Shaping a minibinder against universal stress protein F

An exposed strand asks a binding partner for backbone hydrogen bonds, while the nonpolar and charged side chains around it each need different company. Universal stress protein F from Enterobacteriaceae presents this mixture where a strand, a short helix and their adjoining loops meet. The problem for a 76-residue minibinder is to suit all of them at once.

The target sequence is: MTRKLLIPVDVTESELAHTIITHTQNESRFDTAEIHFLSVVQPFPYYPALGGRHSVHIPSIDELVDDARKTLEKTVRNFELPDVKTFVHVIAGSPKDKILEMAEKLSIDLIIISSRRDKFTKFLLGSTTSAVVRHAECPVLVVR

The starting binder is: HHNHRPGQRQLLIIRLRIRNKDGKILPALVIFEVDGDETDDEAYEQARLIVEEIDNADDDPDDEIVEAVIEIEDLD

Predicted starting complex, target first:
């Protein structure tokens, strides 16, 4: 039987992916057939005050998705998983909702998610990670 | 309280069991390296706050954390 992993990656903080590389490599050595990498992109909110008197390019959602895909593909190469099928998914929406939806849609067997340490408060996982741990219908490994 | 040496690499491990709305109990595992300057008491307090954050992630009354075990382990 083949096992499916889901690895959410925040492309705005791609250095956090380093914290889960070893854990993902270790899990790939068991009955793992597929590793699904997921980045969820939120639209850039437009605020007229941010535009001010200067010309500011505000990326469209399509540009954000394209940029995120390029960054995610580079990040996935750092995992060095040549013997396992890998898939890259970039979706617009709410991170917690899309991670949970993807895990259900693909029948994911394990979610491996990194959590950002906030310099200002080191005690928080953040709303995305805590919601995924609470509501996933499969086991979750959180790495910080 | 546990006496650890400064600079020693240690992991904080939180093992959760969560009952979902269907009554199925699913494991969750939170792992992170403890700051070399933190005491064991500070690490356990951090773990307690993380468990509370997870417990409060949603107002859904049908899900619940049924077990939380907090450990600190030395890295080899």
């Amino acid at each position: 039987m083949t096992r499916k992993l889901l690895i959410p990656v925040d492309v705005t903080e791609s250095e956090l992916a380093h914290t889960i590389i070893t854990h993902t490599q270790n899990e790939s050595r068991f009955d793992t057939a597929e590793i699904h990498f997921l980045s969820v992109v939120q639209p850039f909110p437009y605020y007229p005050a941010l535009g001010g008197r200067h010309s500011v390019h505000i990326p469209s959602i399509d540009e954000l998705v394209d940029d995120a895909r390029k960054t995610l593909e580079k990040t996935v190469r750092n995992f060095e998983l040549p013997d396992v099928k890998t898939f890259v998914h970039v979706i617009a929406g709410s991170p917690k909702d899309k991670i949970l939806e993807m895990a259900e849609k693909l029948s994911i067997d394990l979610i491996i998610i990194s959590s950002r340490r906030d310099k200002f408060t080191k005690f928080l996982l953040g709303s995305t990670t805590s919601a995924v741990v609470r509501h996933a219908e499969c086991p979750v490994l959180v790495v910080r | 309280h546990h006496n650890h040496r400064p600079g020693q690499r240690q992991l904080l491990i939180i093992r959760l069991r969560i009952r979902n709305k269907d009554g199925k109990i699913l494991p969750a595992l939170v792992i992170f390296e403890v700051d070399g300057d933190e005491t064991d008491d500070e690490a356990y307090e951090q773990a307690r706050l993380i468990v509370e954050e997870i417990d409060n992630a949603d107002d859904d009354p049908d899900d619940e954390i049924v077990e939380a075990v907090i450990e600190i382990e030395d890295l080899d």

All structures here are modelled, and calculation rather than experiment decides whether a change helps, harms or leaves binding alone. In the starting model, the binder's second strand pairs with the target's backbone from V140 to R144. Its helix lies against target L125, S130, V133 and R134, and the following loop reaches H135. Every residue numbered above 76 in what follows belongs to the target, and the rest belong to the binder. Each variant is built on the current lead, initially the starting design, and its changes are kept only if predicted affinity rises.

The first variant makes the change L26E in the second strand, where leucine rests against target E137. Predicted affinity falls. Glutamate still touches E137, so the likely cost is that two negative charges now sit together.

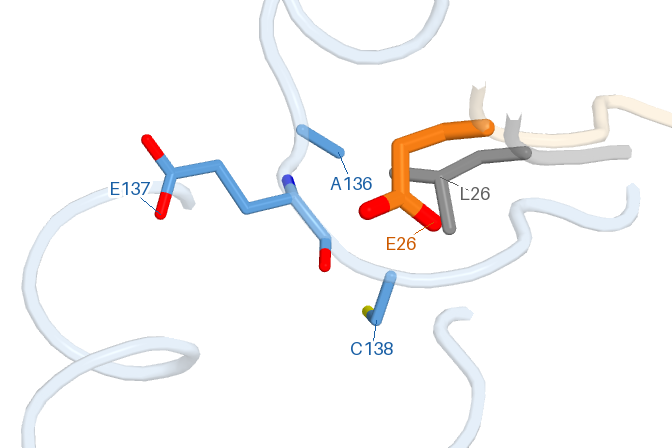
L26E is shown near target A136, E137 and C138, with the old side chain gray, the new one orange and target residues blue. These views use one predicted model apiece and draw its polar contacts as dashes; the description keeps to bonds found in a majority of the models.

In the binder's helix, D55H replaces an aspartate that holds target R134 through both a salt bridge and a backbone hydrogen bond. Predicted affinity is about the same. Histidine keeps only the backbone bond, which suggests that this salt bridge adds little.

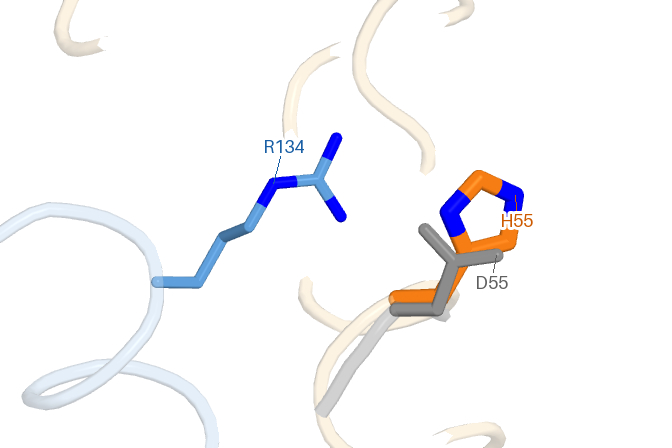
D55H is shown beside target R134.

P27H alters a proline that lies against target P139 and makes a backbone hydrogen bond with V140. The result is a fall in predicted affinity. The backbone bond survives but the contact with P139 goes, so the fit between the two proline rings probably matters.

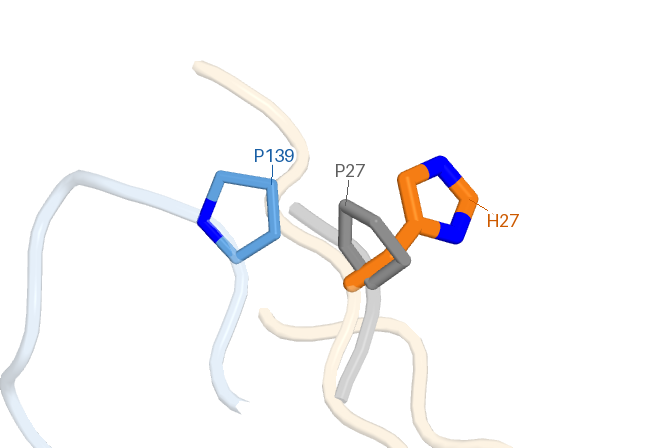
P27H appears next to target P139.

In the loop after the helix, A57V enlarges an alanine that touches target S130 and R134. Predicted affinity rises, and this variant becomes the current lead. Valine keeps both neighbours and also reaches A131, its extra methyl groups apparently filling space along the target's helix.

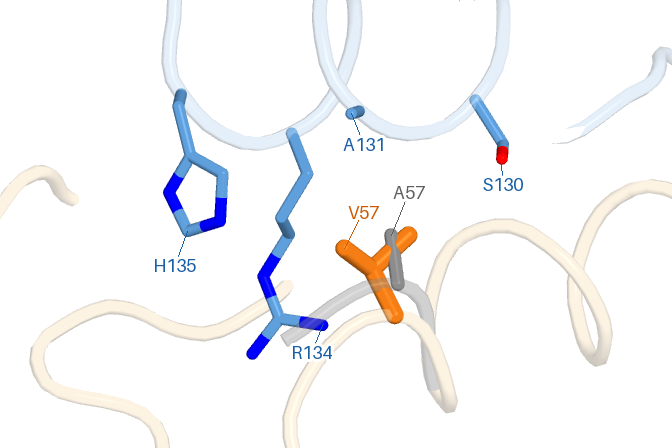
A57V is drawn with target S130, A131, R134 and H135.

The next variant combines P27T, at the proline against target P139, with I50V, at a helix residue against L125. Together they make predicted affinity fall. Threonine leaves P139 and only grazes E137, while valine touches L124 and L125. Elsewhere, binder E53 gains contacts with F123 and L124, and I18 loses V133. Losing the proline contact is again a plausible cause, but the two changes cannot be judged separately.

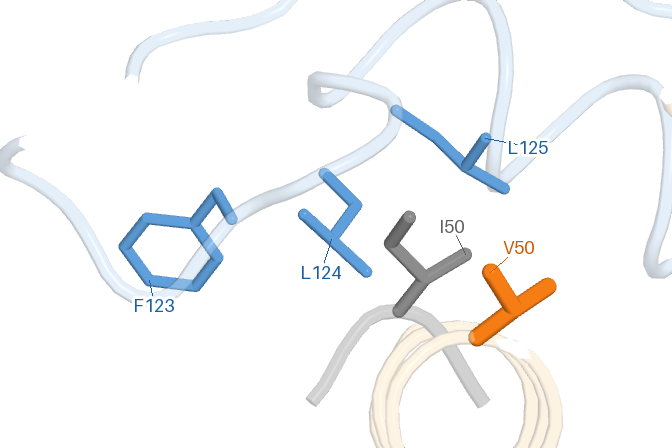
I50V is shown with target F123, L124 and L125.

D63V replaces a loop aspartate that forms a salt bridge and a backbone hydrogen bond with target R134, plus a hydrogen bond with H135. Predicted affinity rises, so D63V joins A57V in the current lead. Valine simply rests against R134, while binder D58 takes up a salt bridge to that arginine and D60 a backbone hydrogen bond. The loop seems to gain nonpolar contact while still satisfying the charge.

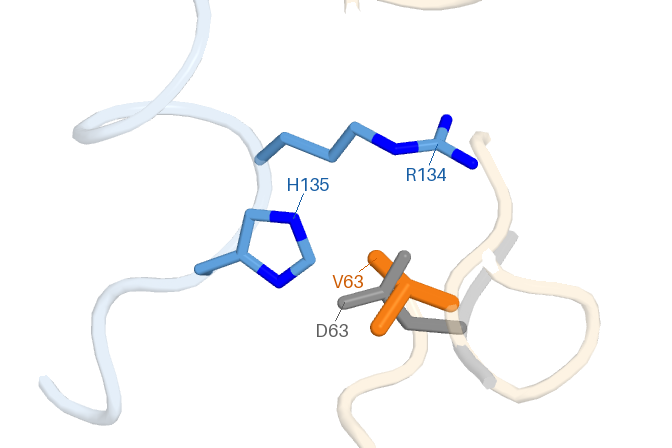
D63V appears beside target R134 and H135.

On the first strand, I18D puts an acid in place of an isoleucine touching target V133. Predicted affinity falls sharply. Aspartate forms a salt bridge with R134, and the binder shifts on the target, losing contacts with E137. The new ion pair evidently cannot repay the lost nonpolar contact and the altered fit.

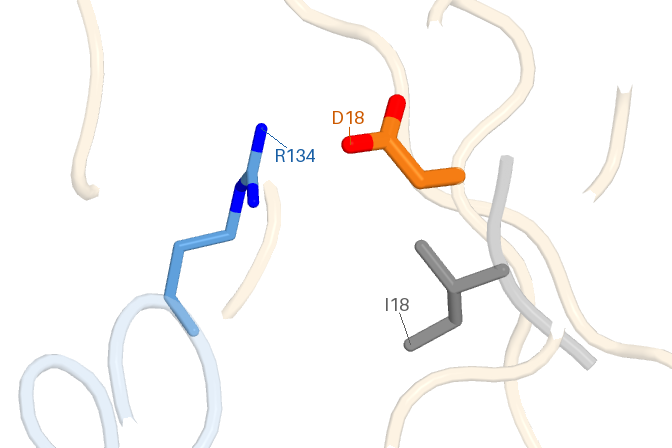
I18D is shown near target R134, with the old binder laid onto the new pose.

I54W changes a helix residue nestled among target L125, S130, V133 and R134. There is a large fall in predicted affinity. Tryptophan adds a hydrogen bond to S130 but no longer lies against R134, and binder E53 and Q46 lose their hold on L125 and F123, respectively. The ring is probably too bulky for the helix to sit properly.

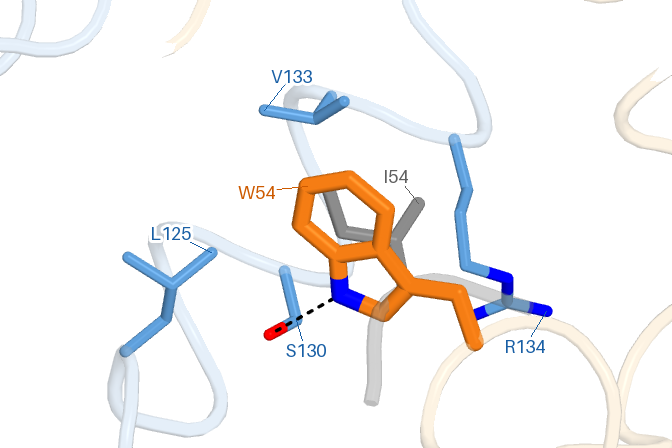
I54W is drawn among target L125, S130, V133 and R134.

L26I and V30I come together on the second strand, where the leucine touches target E137 and C138 and the valine touches V142. Predicted affinity rises, and both enter the current lead. The isoleucines have the same partners as before, so the contacts do not explain the gain. A strand-favoring branched residue at 26 or a little more bulk at 30 might help, but neither can be credited alone.

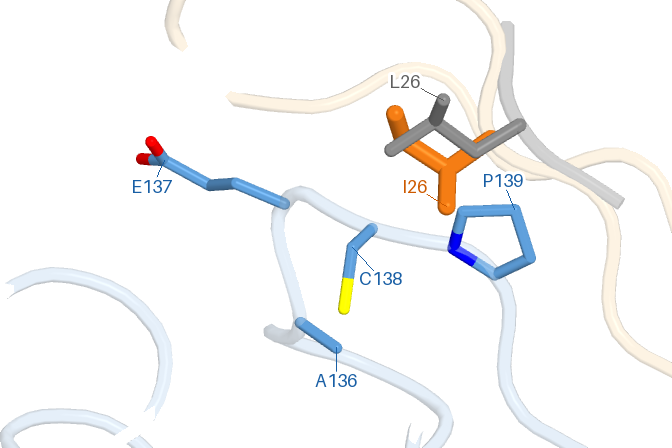
L26I is shown alongside target A136, E137, C138 and P139.

Another pair is F32I with E38A. The phenylalanine spans target L125, V142, V143 and R144, and the glutamate forms a salt bridge with R117. Predicted affinity holds steady. Isoleucine retains only R144, alanine has no lasting contact, and binder D58 gains contact with R134. This edge of the interface may contribute less than its appearance suggests.

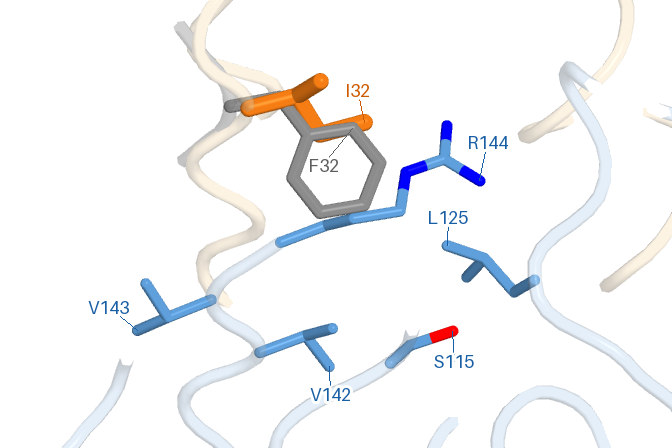
F32I appears with target S115, L125, V142, V143 and R144.

D60N removes the charge from a loop residue that touches target H135 and binds R134 through its backbone. Predicted affinity hardly moves. Asparagine preserves both interactions, neither of which seems to need an acid.

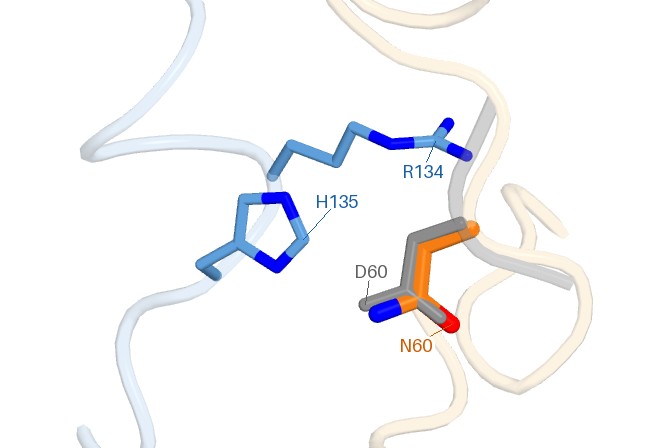
D60N is drawn next to target R134 and H135.

K24R exchanges one positive side chain for another at a strand position that only brushes target E137. This leaves predicted affinity essentially unchanged. Arginine makes equally faint contact, and the loss of binder K21's salt bridge to E137 and E53's hydrogen bond to S130 has no evident cost.

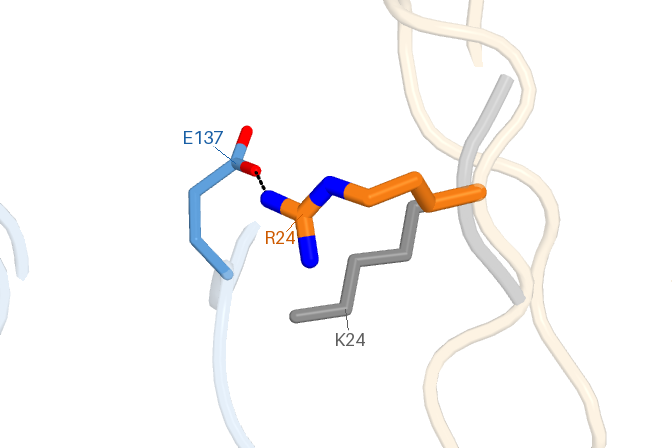
K24R is shown near target E137.

I18W places an aromatic ring where the first-strand isoleucine meets target V133. Predicted affinity falls, though less than with aspartate. Tryptophan keeps V133 and also reaches R134. Taken together, the two variants suggest that this position prefers a nonpolar side chain of moderate size.

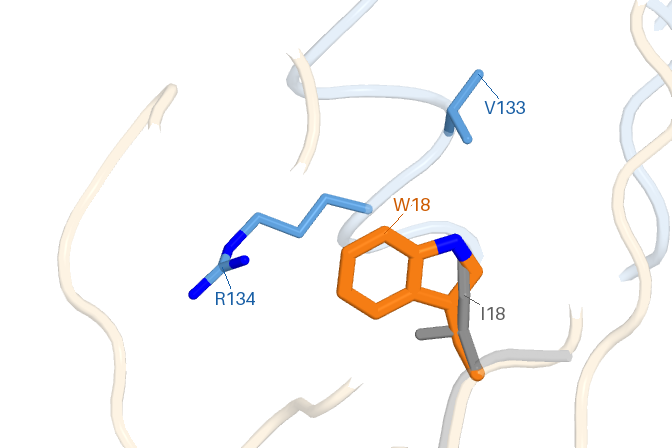
I18W appears beside target V133 and R134.

V57D alters the loop valine, which in the current lead touches target S127, S130, A131 and R134. A fall in predicted affinity follows. Aspartate keeps only R134, adding a backbone hydrogen bond to it, and binder F32 loses much of its contact. A carboxylate is probably a poor cover for this face of the target's helix.

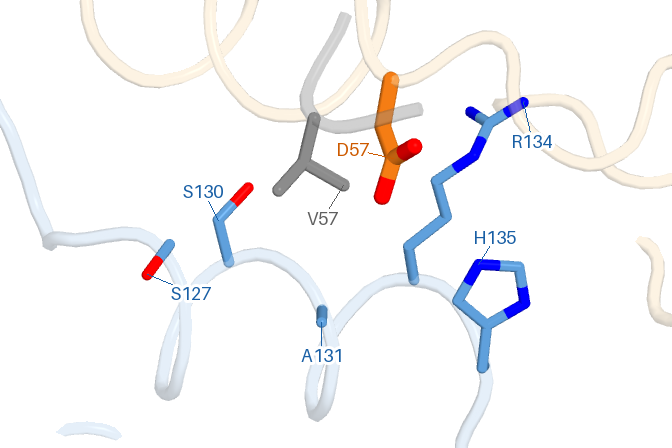
V57D is drawn with target S127, S130, A131, R134 and H135.

With I54H, histidine replaces the isoleucine set among target L125, S130, V133 and R134. Predicted affinity falls steeply. Histidine trades packing against R134 for a backbone hydrogen bond, while binder F32 loses V142 and V143 and K21 loses its salt bridge. Since this smaller ring also fares badly, the position likely depends on aliphatic shape as well as size.

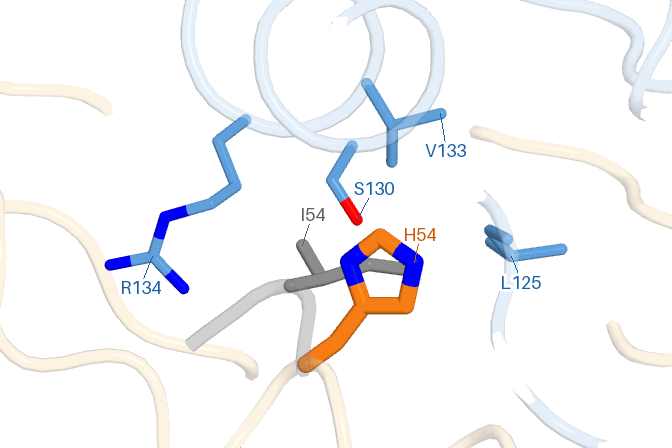
I54H is shown among target L125, S130, V133 and R134.

I26F enlarges the strand residue lying against target E137 and C138. Predicted affinity stays level, so isoleucine remains. Phenylalanine touches the same residues, and binder N20 gains a hydrogen bond to E137. There appears to be room for a ring here, but no reward for it.

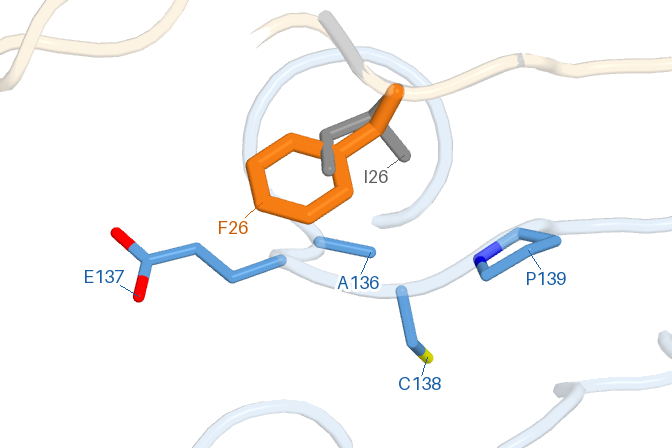
I26F appears alongside target A136, E137, C138 and P139.

V57Q puts a longer, neutral polar side chain in place of the valine touching target S127, S130, A131 and R134. Predicted affinity falls. Glutamine retains only S130 and R134, and binder D60 loses contact with H135. Alanine, aspartate and glutamine all miss A131, which points to valine's compact nonpolar shape as its advantage.

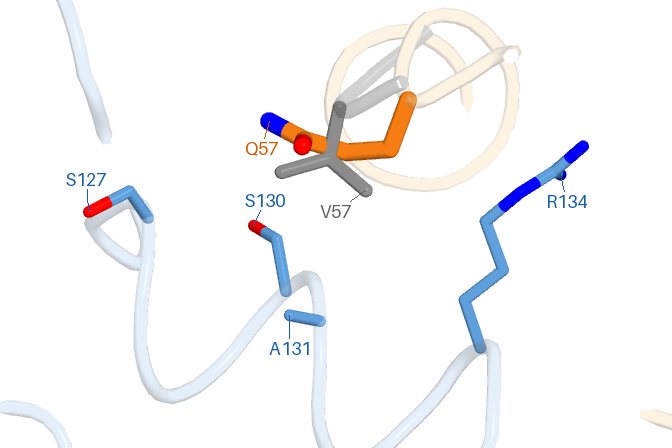
V57Q is drawn with target S127, S130, A131 and R134.

The best design overall carries L26I, V30I, A57V and D63V. Its predicted affinity is far above that of the start, and its interface is modelled with confidence.

Its sequence is: HHNHRPGQRQLLIIRLRIRNKDGKIIPALIIFEVDGDETDDEAYEQARLIVEEIDNVDDDPDVEIVEAVIEIEDLD

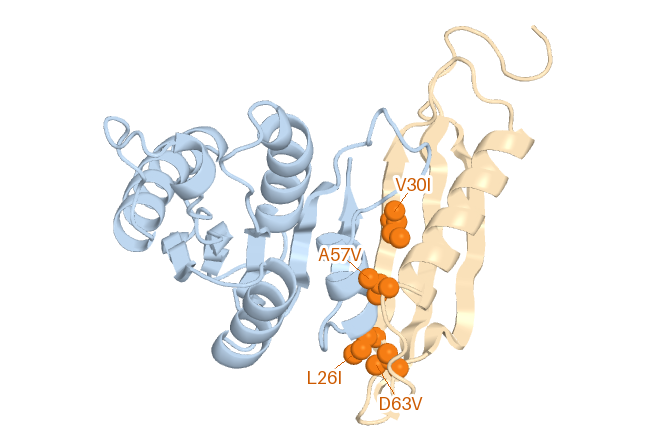
The whole final complex is shown with the target pale blue, the binder pale orange and the side chains that differ from the start as orange spheres.

The predictions favor a binder that pairs its backbone with the target's strand through positions 27, 29 and 31 and covers the neighbouring helix with branched nonpolar side chains. The strongest preferences are for isoleucine at 54, among target L125, S130, V133 and R134, and at 18, against V133. Valine suits 57 and 63, with binder D58 nearby to meet the charge of R134. Along the strand, the models favor proline at 27 against P139, and isoleucines at 26 and 30 taken as a pair.

Positions 24, 32, 38, 55 and 60 tolerate the changes tried without benefiting from them. The predictions argue against acids at 18, 26 and 57, tryptophan at 18, aromatic rings at 54, glutamine at 57 and giving up the proline at 27. At this site, they favor a close nonpolar fit over a new salt bridge or hydrogen bond gained at its expense.